The target is a T6SS amidase immunity protein of the Tai4 family, from an unclassified Pantoea.

Target sequence, possibly one domain of the protein: MFSNWLLNRCAGKVSSDKAFTDDAFKSASVWLEASHLPVDAFSEGDRLIDDYLKMDLTGSIAGNFGMLKCTLLSQCQDAETVYRKYSASHEPD

Starting nanobody, numbered sequentially along the chain: DVQLQESGGGLVQAGGSLRLSCAASGSISSLYIIGWWRQAPGKEREFVARIFLVGDTKLADSVKGRFTISIDSAENTLALQMNRLKPEDTAVYYCFADSRRFYWGQGTQVTVSS

Modelled complex:
């Protein structure tokens, strides 16, 4: 659930299309509600998203790669670390 | 950006009532989550009540049956009606909103005396 929130929240931040961003942020809030994590976990998640979106992914294919950053983030060890930090000790918000 | 301003805190005797309000700078009905968290001295901030998306409501077990959360769309405010207050309800109460970012108010003090 936390990785799904990261993905949807991040996707909303990388798009300029209003209909998509609205859907992405609404979808993220559904994953937040379904989770058993405190709001502080998602605050750390937002910081992690901002860090990943600052990366410069330069390679042989030109592009912004915002969605690649979001998918890398949603499955990274840093995301798992945040999840484990909060999942063992808190009641859901 | 959303700005949140709490009001309605104060000193009340145990068994009494208070009504907190949170004014928002943007339309409250467009937020994904809006609610109340509280923090007592020396304790972590804890969940009190929130409204999710289309008016689905959740309250903390410690306040169920005593507190009611509501939105006044005409005044663009979130309210927390607190009844049968106990000394353990003493805390700073924060308004919280989720939109594209998380937003917190500055808090309003509630003190419940025995």
């Amino acid at each position: 659930m936390f990785s799904n929130w990261l993905l949807n929240r991040c996707a909303g931040k990388v798009s300029s299309d209003k209909a998509f961003t609205d859907d992405a942020f609404k979808s993220a809030s559904v994953w937040l509600e379904a989770s058993h994590l405190p709001v502080d976990a998602f605050s750390e998640g937002d910081r992690l998203i901002d860090d990943y979106l600052k990366m410069d992914l330069t390679g042989s294919i030109a592009g912004n790669f915002g969605m690649l950053k979001c998918t890398l983030l949603s499955q990274c060890q840093d995301a798992e670390t945040v999840y484990r930090k909060y999942s063992a000790s808190h009641e859901p918000d | 950006d959303v700005q949140l301003q709490e009001s309605g805190g104060g000193l009340v005797q145990a068994g009494g009532s208070l009504r907190l309000s949170c004014a928002a700078s943007g339309s409250i009905s467009s937020l994904y989550i809006i609610g109340w968290w509280r923090q007592a001295p020396g304790k972590e901030r804890e969940f009190v009540a929130r409204i999710f998306l289309v008016g689905d409501t959740k309250l903390a077990d410690s306040v169920k049956g005593r507190f009611t959360i509501s939105i006044d769309s005409a005044e663009n405010t979130l309210a927390l009606q607190m009844n049968r207050l106990k000394p353990e309800d003493t805390a700073v109460y924060y308004c919280f909103a989720d939109s594209r970012r998380f937003y917190w108010g500055q808090g309003t003090q509630v003190t419940v005396s025995s």

All structures here are computed, and every statement about binding rests on a prediction rather than a measurement.

The first mutant, F52->S + R100->F, has far lower predicted affinity than the starting nanobody. In CDR2, F52 rests against the target's S29, V30 and E33, while R100 in CDR3 leans on the target's F25. Serine is too small to cover the same surface, a plausible cause, but the mutant has no reliable pose to inspect. The starting design remains the incumbent.

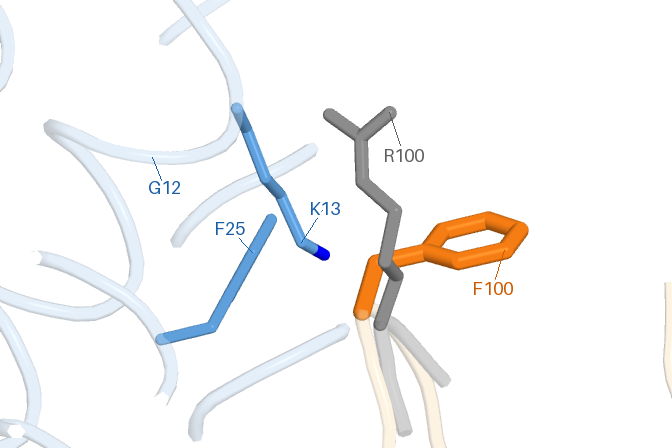
R100->F near the target's K13 and F25, with the old side chain in gray, the new one in orange and target residues in blue. Dashes in these pictures mark polar contacts in a single prediction; the text goes by what most predictions agree on, which may be fewer bonds.

With Y32->L + K58->V, predicted affinity falls sharply and no convincing complex forms. Y32, in CDR1, lies across the target's F25, K26 and S29, whereas K58 in CDR2 has no consistent partner. That makes the loss of the flat, polar tyrosine the likelier culprit.

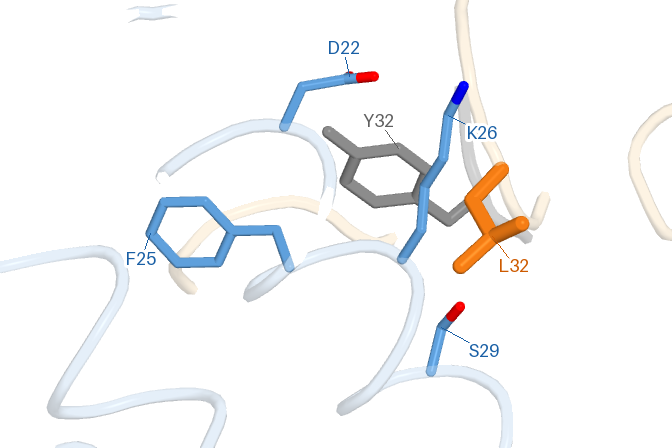
Y32->L, overlaid on the incumbent's pose, beside the target's F25, K26 and S29.

Y32->R + L53->H also comes out much lower in predicted affinity, with its placement uncertain. Arginine would bring a positive charge near the target's K26, which may be unwelcome. L53 in CDR2 only grazes the target's S29, so histidine's part is hard to judge.

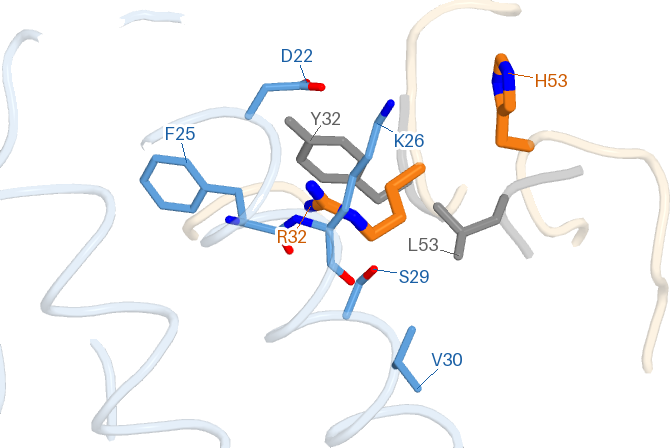
Y32->R + L53->H, overlaid on the incumbent's pose, with the target's F25, K26, S29 and V30.

For Y32->N + F96->Y, the predicted affinity is far below the incumbent's. Asparagine is polar but lacks the ring that covered the target's F25, K26 and S29. In CDR3, F96 touches the target's V39, a greasy side chain with nothing to offer an added hydroxyl. Either change could explain why the model cannot settle on a pose.

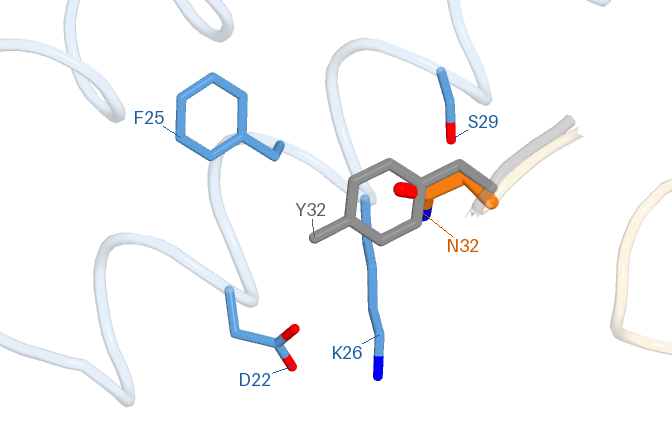
Y32->N, overlaid on the incumbent's pose, near the target's F25, K26 and S29.

K58->L + D98->Y lowers predicted affinity steeply and leaves no dependable pose. D98 in CDR3 forms a salt bridge with the target's R9, which a bulky, neutral tyrosine cannot reproduce. Since K58 has no regular contact to lose, the missing bridge is the more natural explanation.

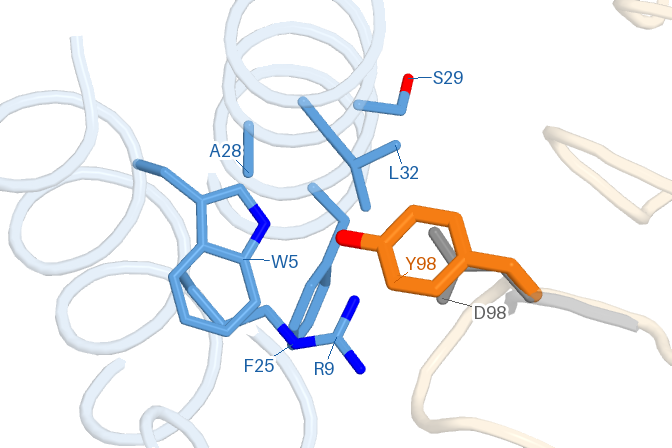
D98->Y, overlaid on the incumbent's pose, among the target's R9, F25, S29 and L32.

The triple mutant R50->S + F52->T + R100->D has lower predicted affinity. It removes the salt bridge from R50 in CDR2 to the target's E33, shrinks the ring that sits against that same glutamate, and reverses the charge beside the target's F25. Without a trustworthy pose, these effects cannot be separated.

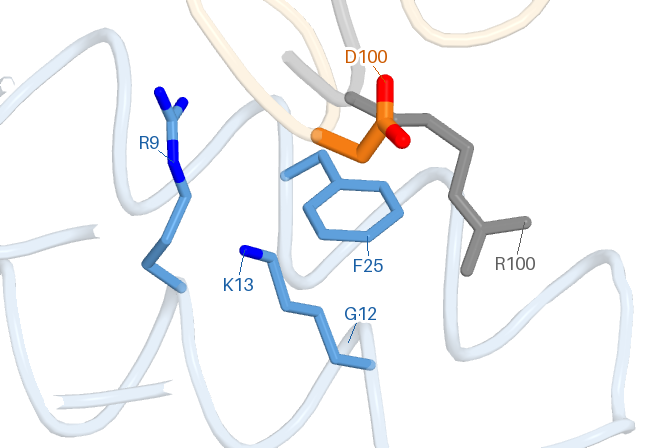
R100->D with the target's R9, K13 and F25.

Predicted affinity is higher for K58->R + R100->D. R58 forms a salt bridge with the target's E33, where lysine had no lasting contact. D100 still lies against the target's F25, and its negative charge may suit the nearby R9 and K13, although it bridges to neither. Elsewhere, the nanobody's D98 gains a hydrogen bond to the target's S29, and its F102 loses contact with the target's R9.

Because D100 is tolerated here, the preceding loss probably came from positions 50 and 52. Both substitutions carry forward in the new incumbent.

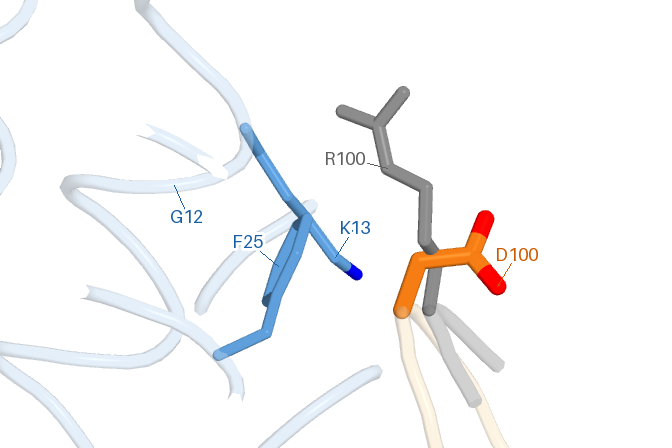
R100->D beside the target's G12, K13 and F25.

R101->S + F102->Y brings a large drop in predicted affinity, and the pose is no longer well defined. Of these CDR3 residues, R101 only brushes the target's R9, but F102 nestles against the target's L32, V39, F42 and S43. That patch is mostly hydrophobic, so even one added hydroxyl may be costly to bury.

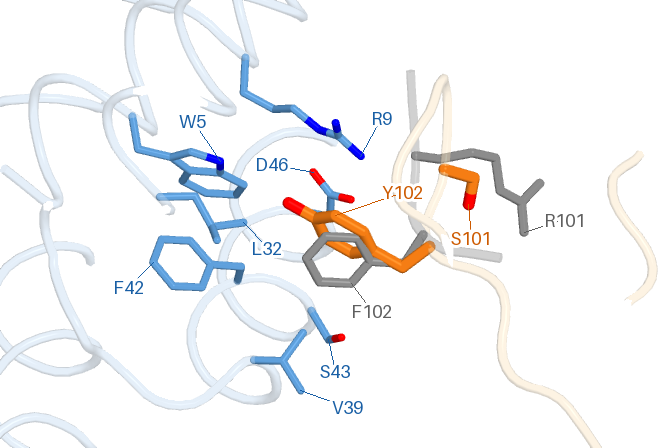
R101->S + F102->Y with the target's R9, L32, V39, F42 and S43.

D56->H + F102->W likewise has much lower predicted affinity and no reliable pose. D56 in CDR2 sits close to the target's E33, so removing its like charge should, if anything, help. Suspicion falls on the tryptophan, which may be too large for the space between the target's L32, V39 and F42.

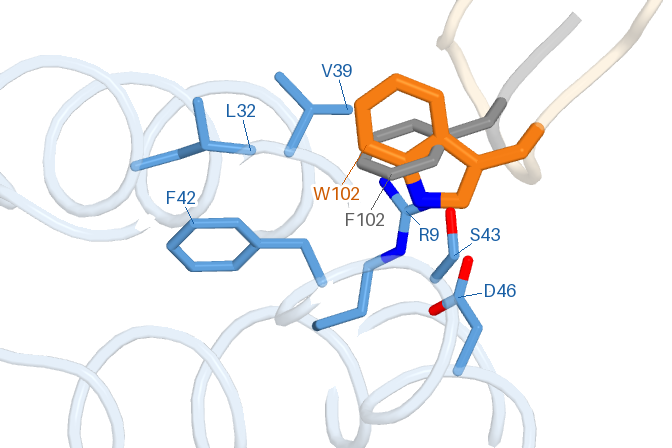
F102->W among the target's L32, V39, F42 and S43.

Combining F52->I + F102->N sends predicted affinity far lower, with no credible complex. Two aromatic contacts are altered at once. Branched isoleucine replaces the ring over the target's S29, V30 and E33, and small, polar asparagine is a poor chemical match for the target's L32, V39 and F42.

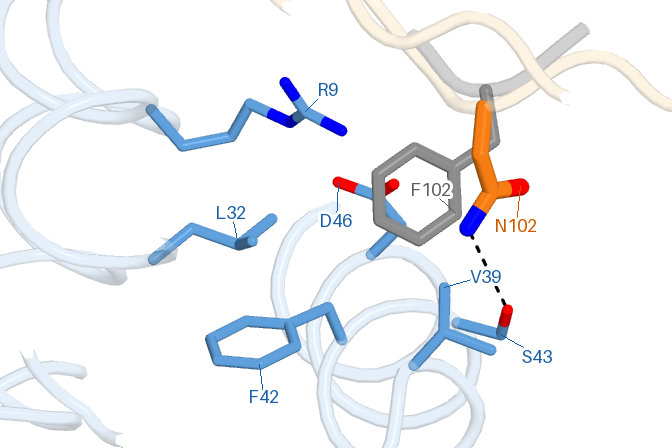
F102->N facing the target's L32, V39, F42 and S43.

I33->P + F52->H + F96->H is predicted to have much lower affinity as well. In the incumbent, I33 and F96 make only glancing contact with the target's L32 and V39, respectively. Proline could distort CDR1, however, and the histidines make two hydrophobic positions more polar, including the one over the target's V30. The pose is too uncertain to show which matters.

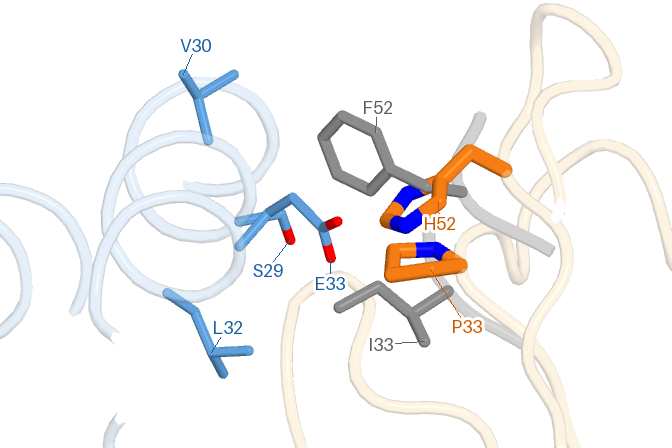
I33->P + F52->H, overlaid on the incumbent's pose, with the target's S29, V30, L32 and E33.

R50->K + D56->S raises predicted affinity. K50 keeps the salt bridge to the target's E33 and adds a hydrogen bond to the backbone of the target's D93. S56 makes no regular contact, but it removes a negative charge that was close to E33. The nanobody's R58 and framework W37 also gain hydrogen bonds to D93, while its D98 loses the one to the target's S29.

Reduced repulsion and the new contacts could both contribute, though D93 ends the target chain shown and may be mobile. This mutant becomes the incumbent.

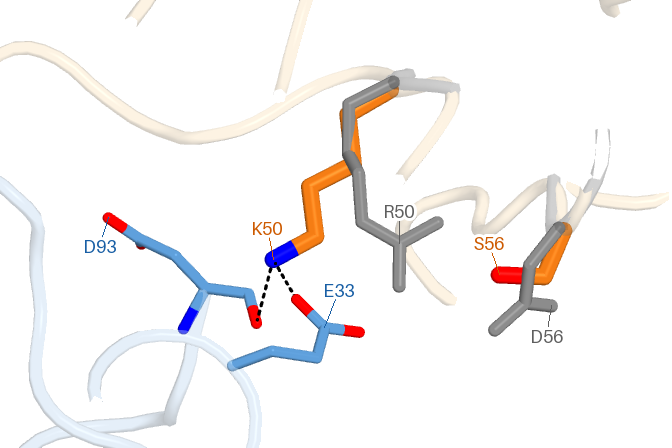
R50->K + D56->S with the target's E33 and D93.

With Y32->F + R101->Y + F102->D, predicted affinity is far lower and the model finds no firm placement. In this incumbent, Y32 hydrogen bonds to the backbone of the target's D22, something phenylalanine's side chain cannot do. R101 has only a faint contact with the target's R9 to lose. The harshest change is probably D102, which offers a charge to the hydrophobic L32, V39 and F42 of the target.

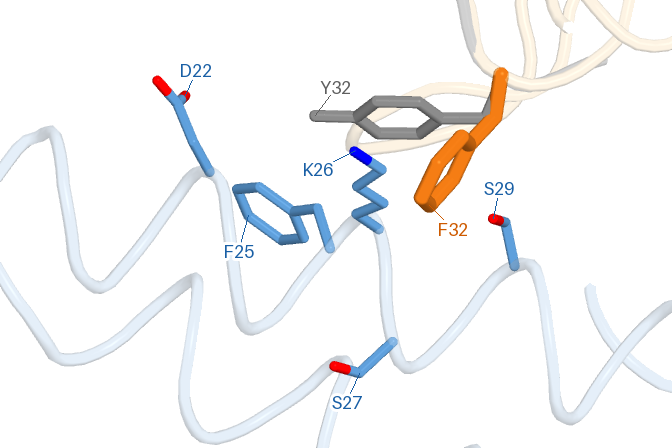
Y32->F, overlaid on the incumbent's pose, near the target's D22, F25, K26 and S29.

F52->L + S99->R + D100->E gives lower predicted affinity. L52 still reaches the target's E33 but no longer covers S29 or V30. In CDR3, R99 loses the backbone hydrogen bond that S99 made to the target's R9, and only skims R9 and F25. E100 keeps its contact with the target's F25. The nanobody's I33 now touches the target's E33, and its D98 hydrogen bonds to the target's S29, but these gains apparently do not cover the losses.

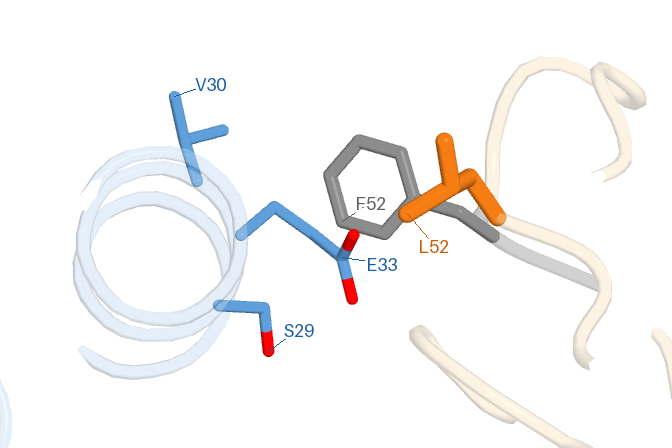
F52->L beside the target's S29, V30 and E33.

For Y32->H + L53->F + S99->L, predicted affinity is higher. H32 keeps the tyrosine's contacts with the target's F25, K26 and S29, and trades the hydrogen bond to D22's backbone for bonds to F25's backbone and to S29. F53 spreads over the target's K26, S29 and V30, where leucine rested only on K26. L99 gives up the backbone hydrogen bond to the target's R9 and makes only light contacts.

The nanobody's D98 regains its hydrogen bond to the target's S29, while its F52 slips off that serine and its W37 loses the hydrogen bond to the target's D93. The two new rings seem the likeliest source of the gain, though neither is tested alone. All three substitutions enter the incumbent.

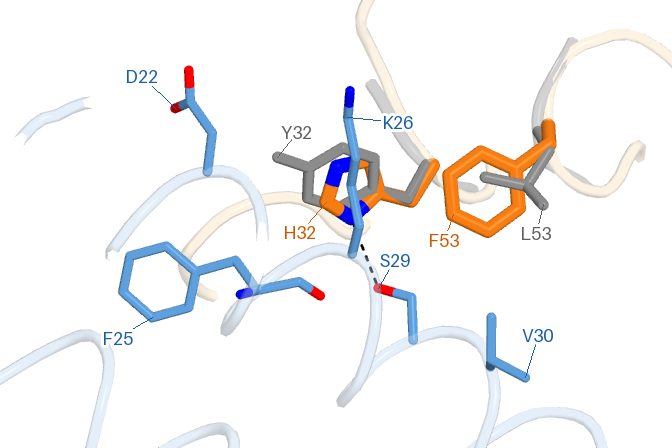
Y32->H + L53->F along the target's F25, K26, S29 and V30.

L99->F + F102->R pushes predicted affinity far below the new incumbent's, with no dependable pose. L99 only grazes the target's R9, F25 and S29, so there is little contact to lose there. R102, however, would put a long, charged side chain against the target's L32, V39 and F42, near the positive R9.

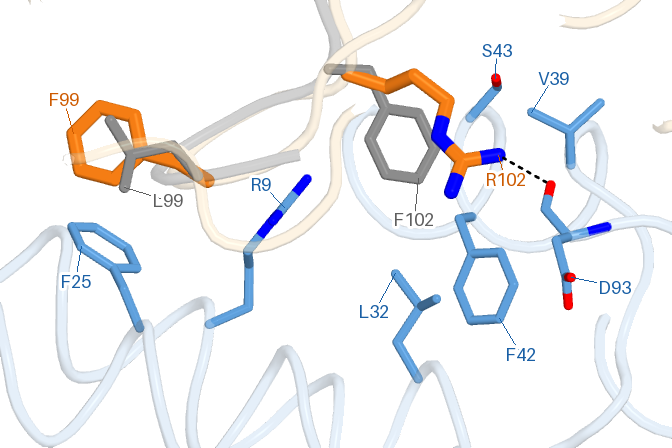
L99->F + F102->R with the target's R9, F25, L32, V39 and F42.

F52->K + L99->F has much lower predicted affinity too. K52 gains a salt bridge to the target's E33 but gives up V30. F99 settles against the target's F25 and makes a backbone hydrogen bond to R9, while the nanobody's framework W104 loses contact with the target's V39. The contacts do not fully explain so large a drop. One reading is that the nanobody's K50 already pairs with E33, so another bridge is poor compensation for the lost ring.

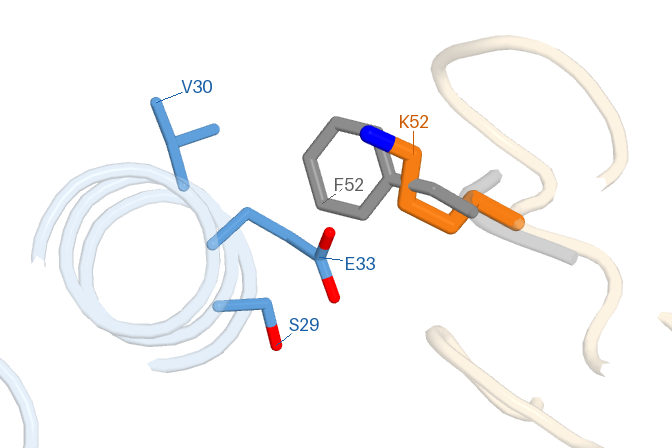
F52->K near the target's S29, V30 and E33.

The best design overall is the incumbent carrying Y32->H + R50->K + L53->F + D56->S + K58->R + S99->L + R100->D. Its modelled interface is confident, and its predicted affinity is far higher than that of the starting nanobody.

Final sequence: DVQLQESGGGLVQAGGSLRLSCAASGSISSLHIIGWWRQAPGKEREFVAKIFFVGSTRLADSVKGRFTISIDSAENTLALQMNRLKPEDTAVYYCFADLDRFYWGQGTQVTVSS

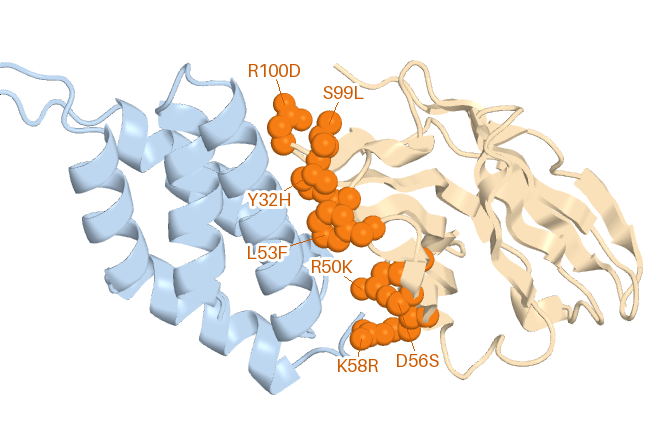
The final complex, with the target in pale blue, the nanobody in pale orange and side chains that differ from the start as orange spheres.

Since every mutant combines substitutions, the preferences of this target are inferred from patterns. The predictions favor a hydrophobic center, with the nanobody's F102 against the target's L32, V39 and F42, and its W37, F96 and W104 gathered around V39. Along the target's helix from F25 to E33, they favor rings: a hydrogen-bonding histidine at nanobody position 32 and phenylalanines at 52 and 53.

Around these, the predictions favor complementary charges. The nanobody's K50 pairs with the target's E33, D98 with the target's R9, and framework R45 with the target's D40. The best design also has aspartate at 100 beside the target's F25, a neutral residue at 56, and arginine at 58, which ends up contacting the target's D93.

The changes to avoid are above all those at the nanobody's F52 and F102, where every mutant tried has lower predicted affinity, even with another aromatic residue. Giving up the salt bridges from positions 50 and 98 also looks unfavorable, as does losing either the ring or its hydrogen-bonding ability at position 32.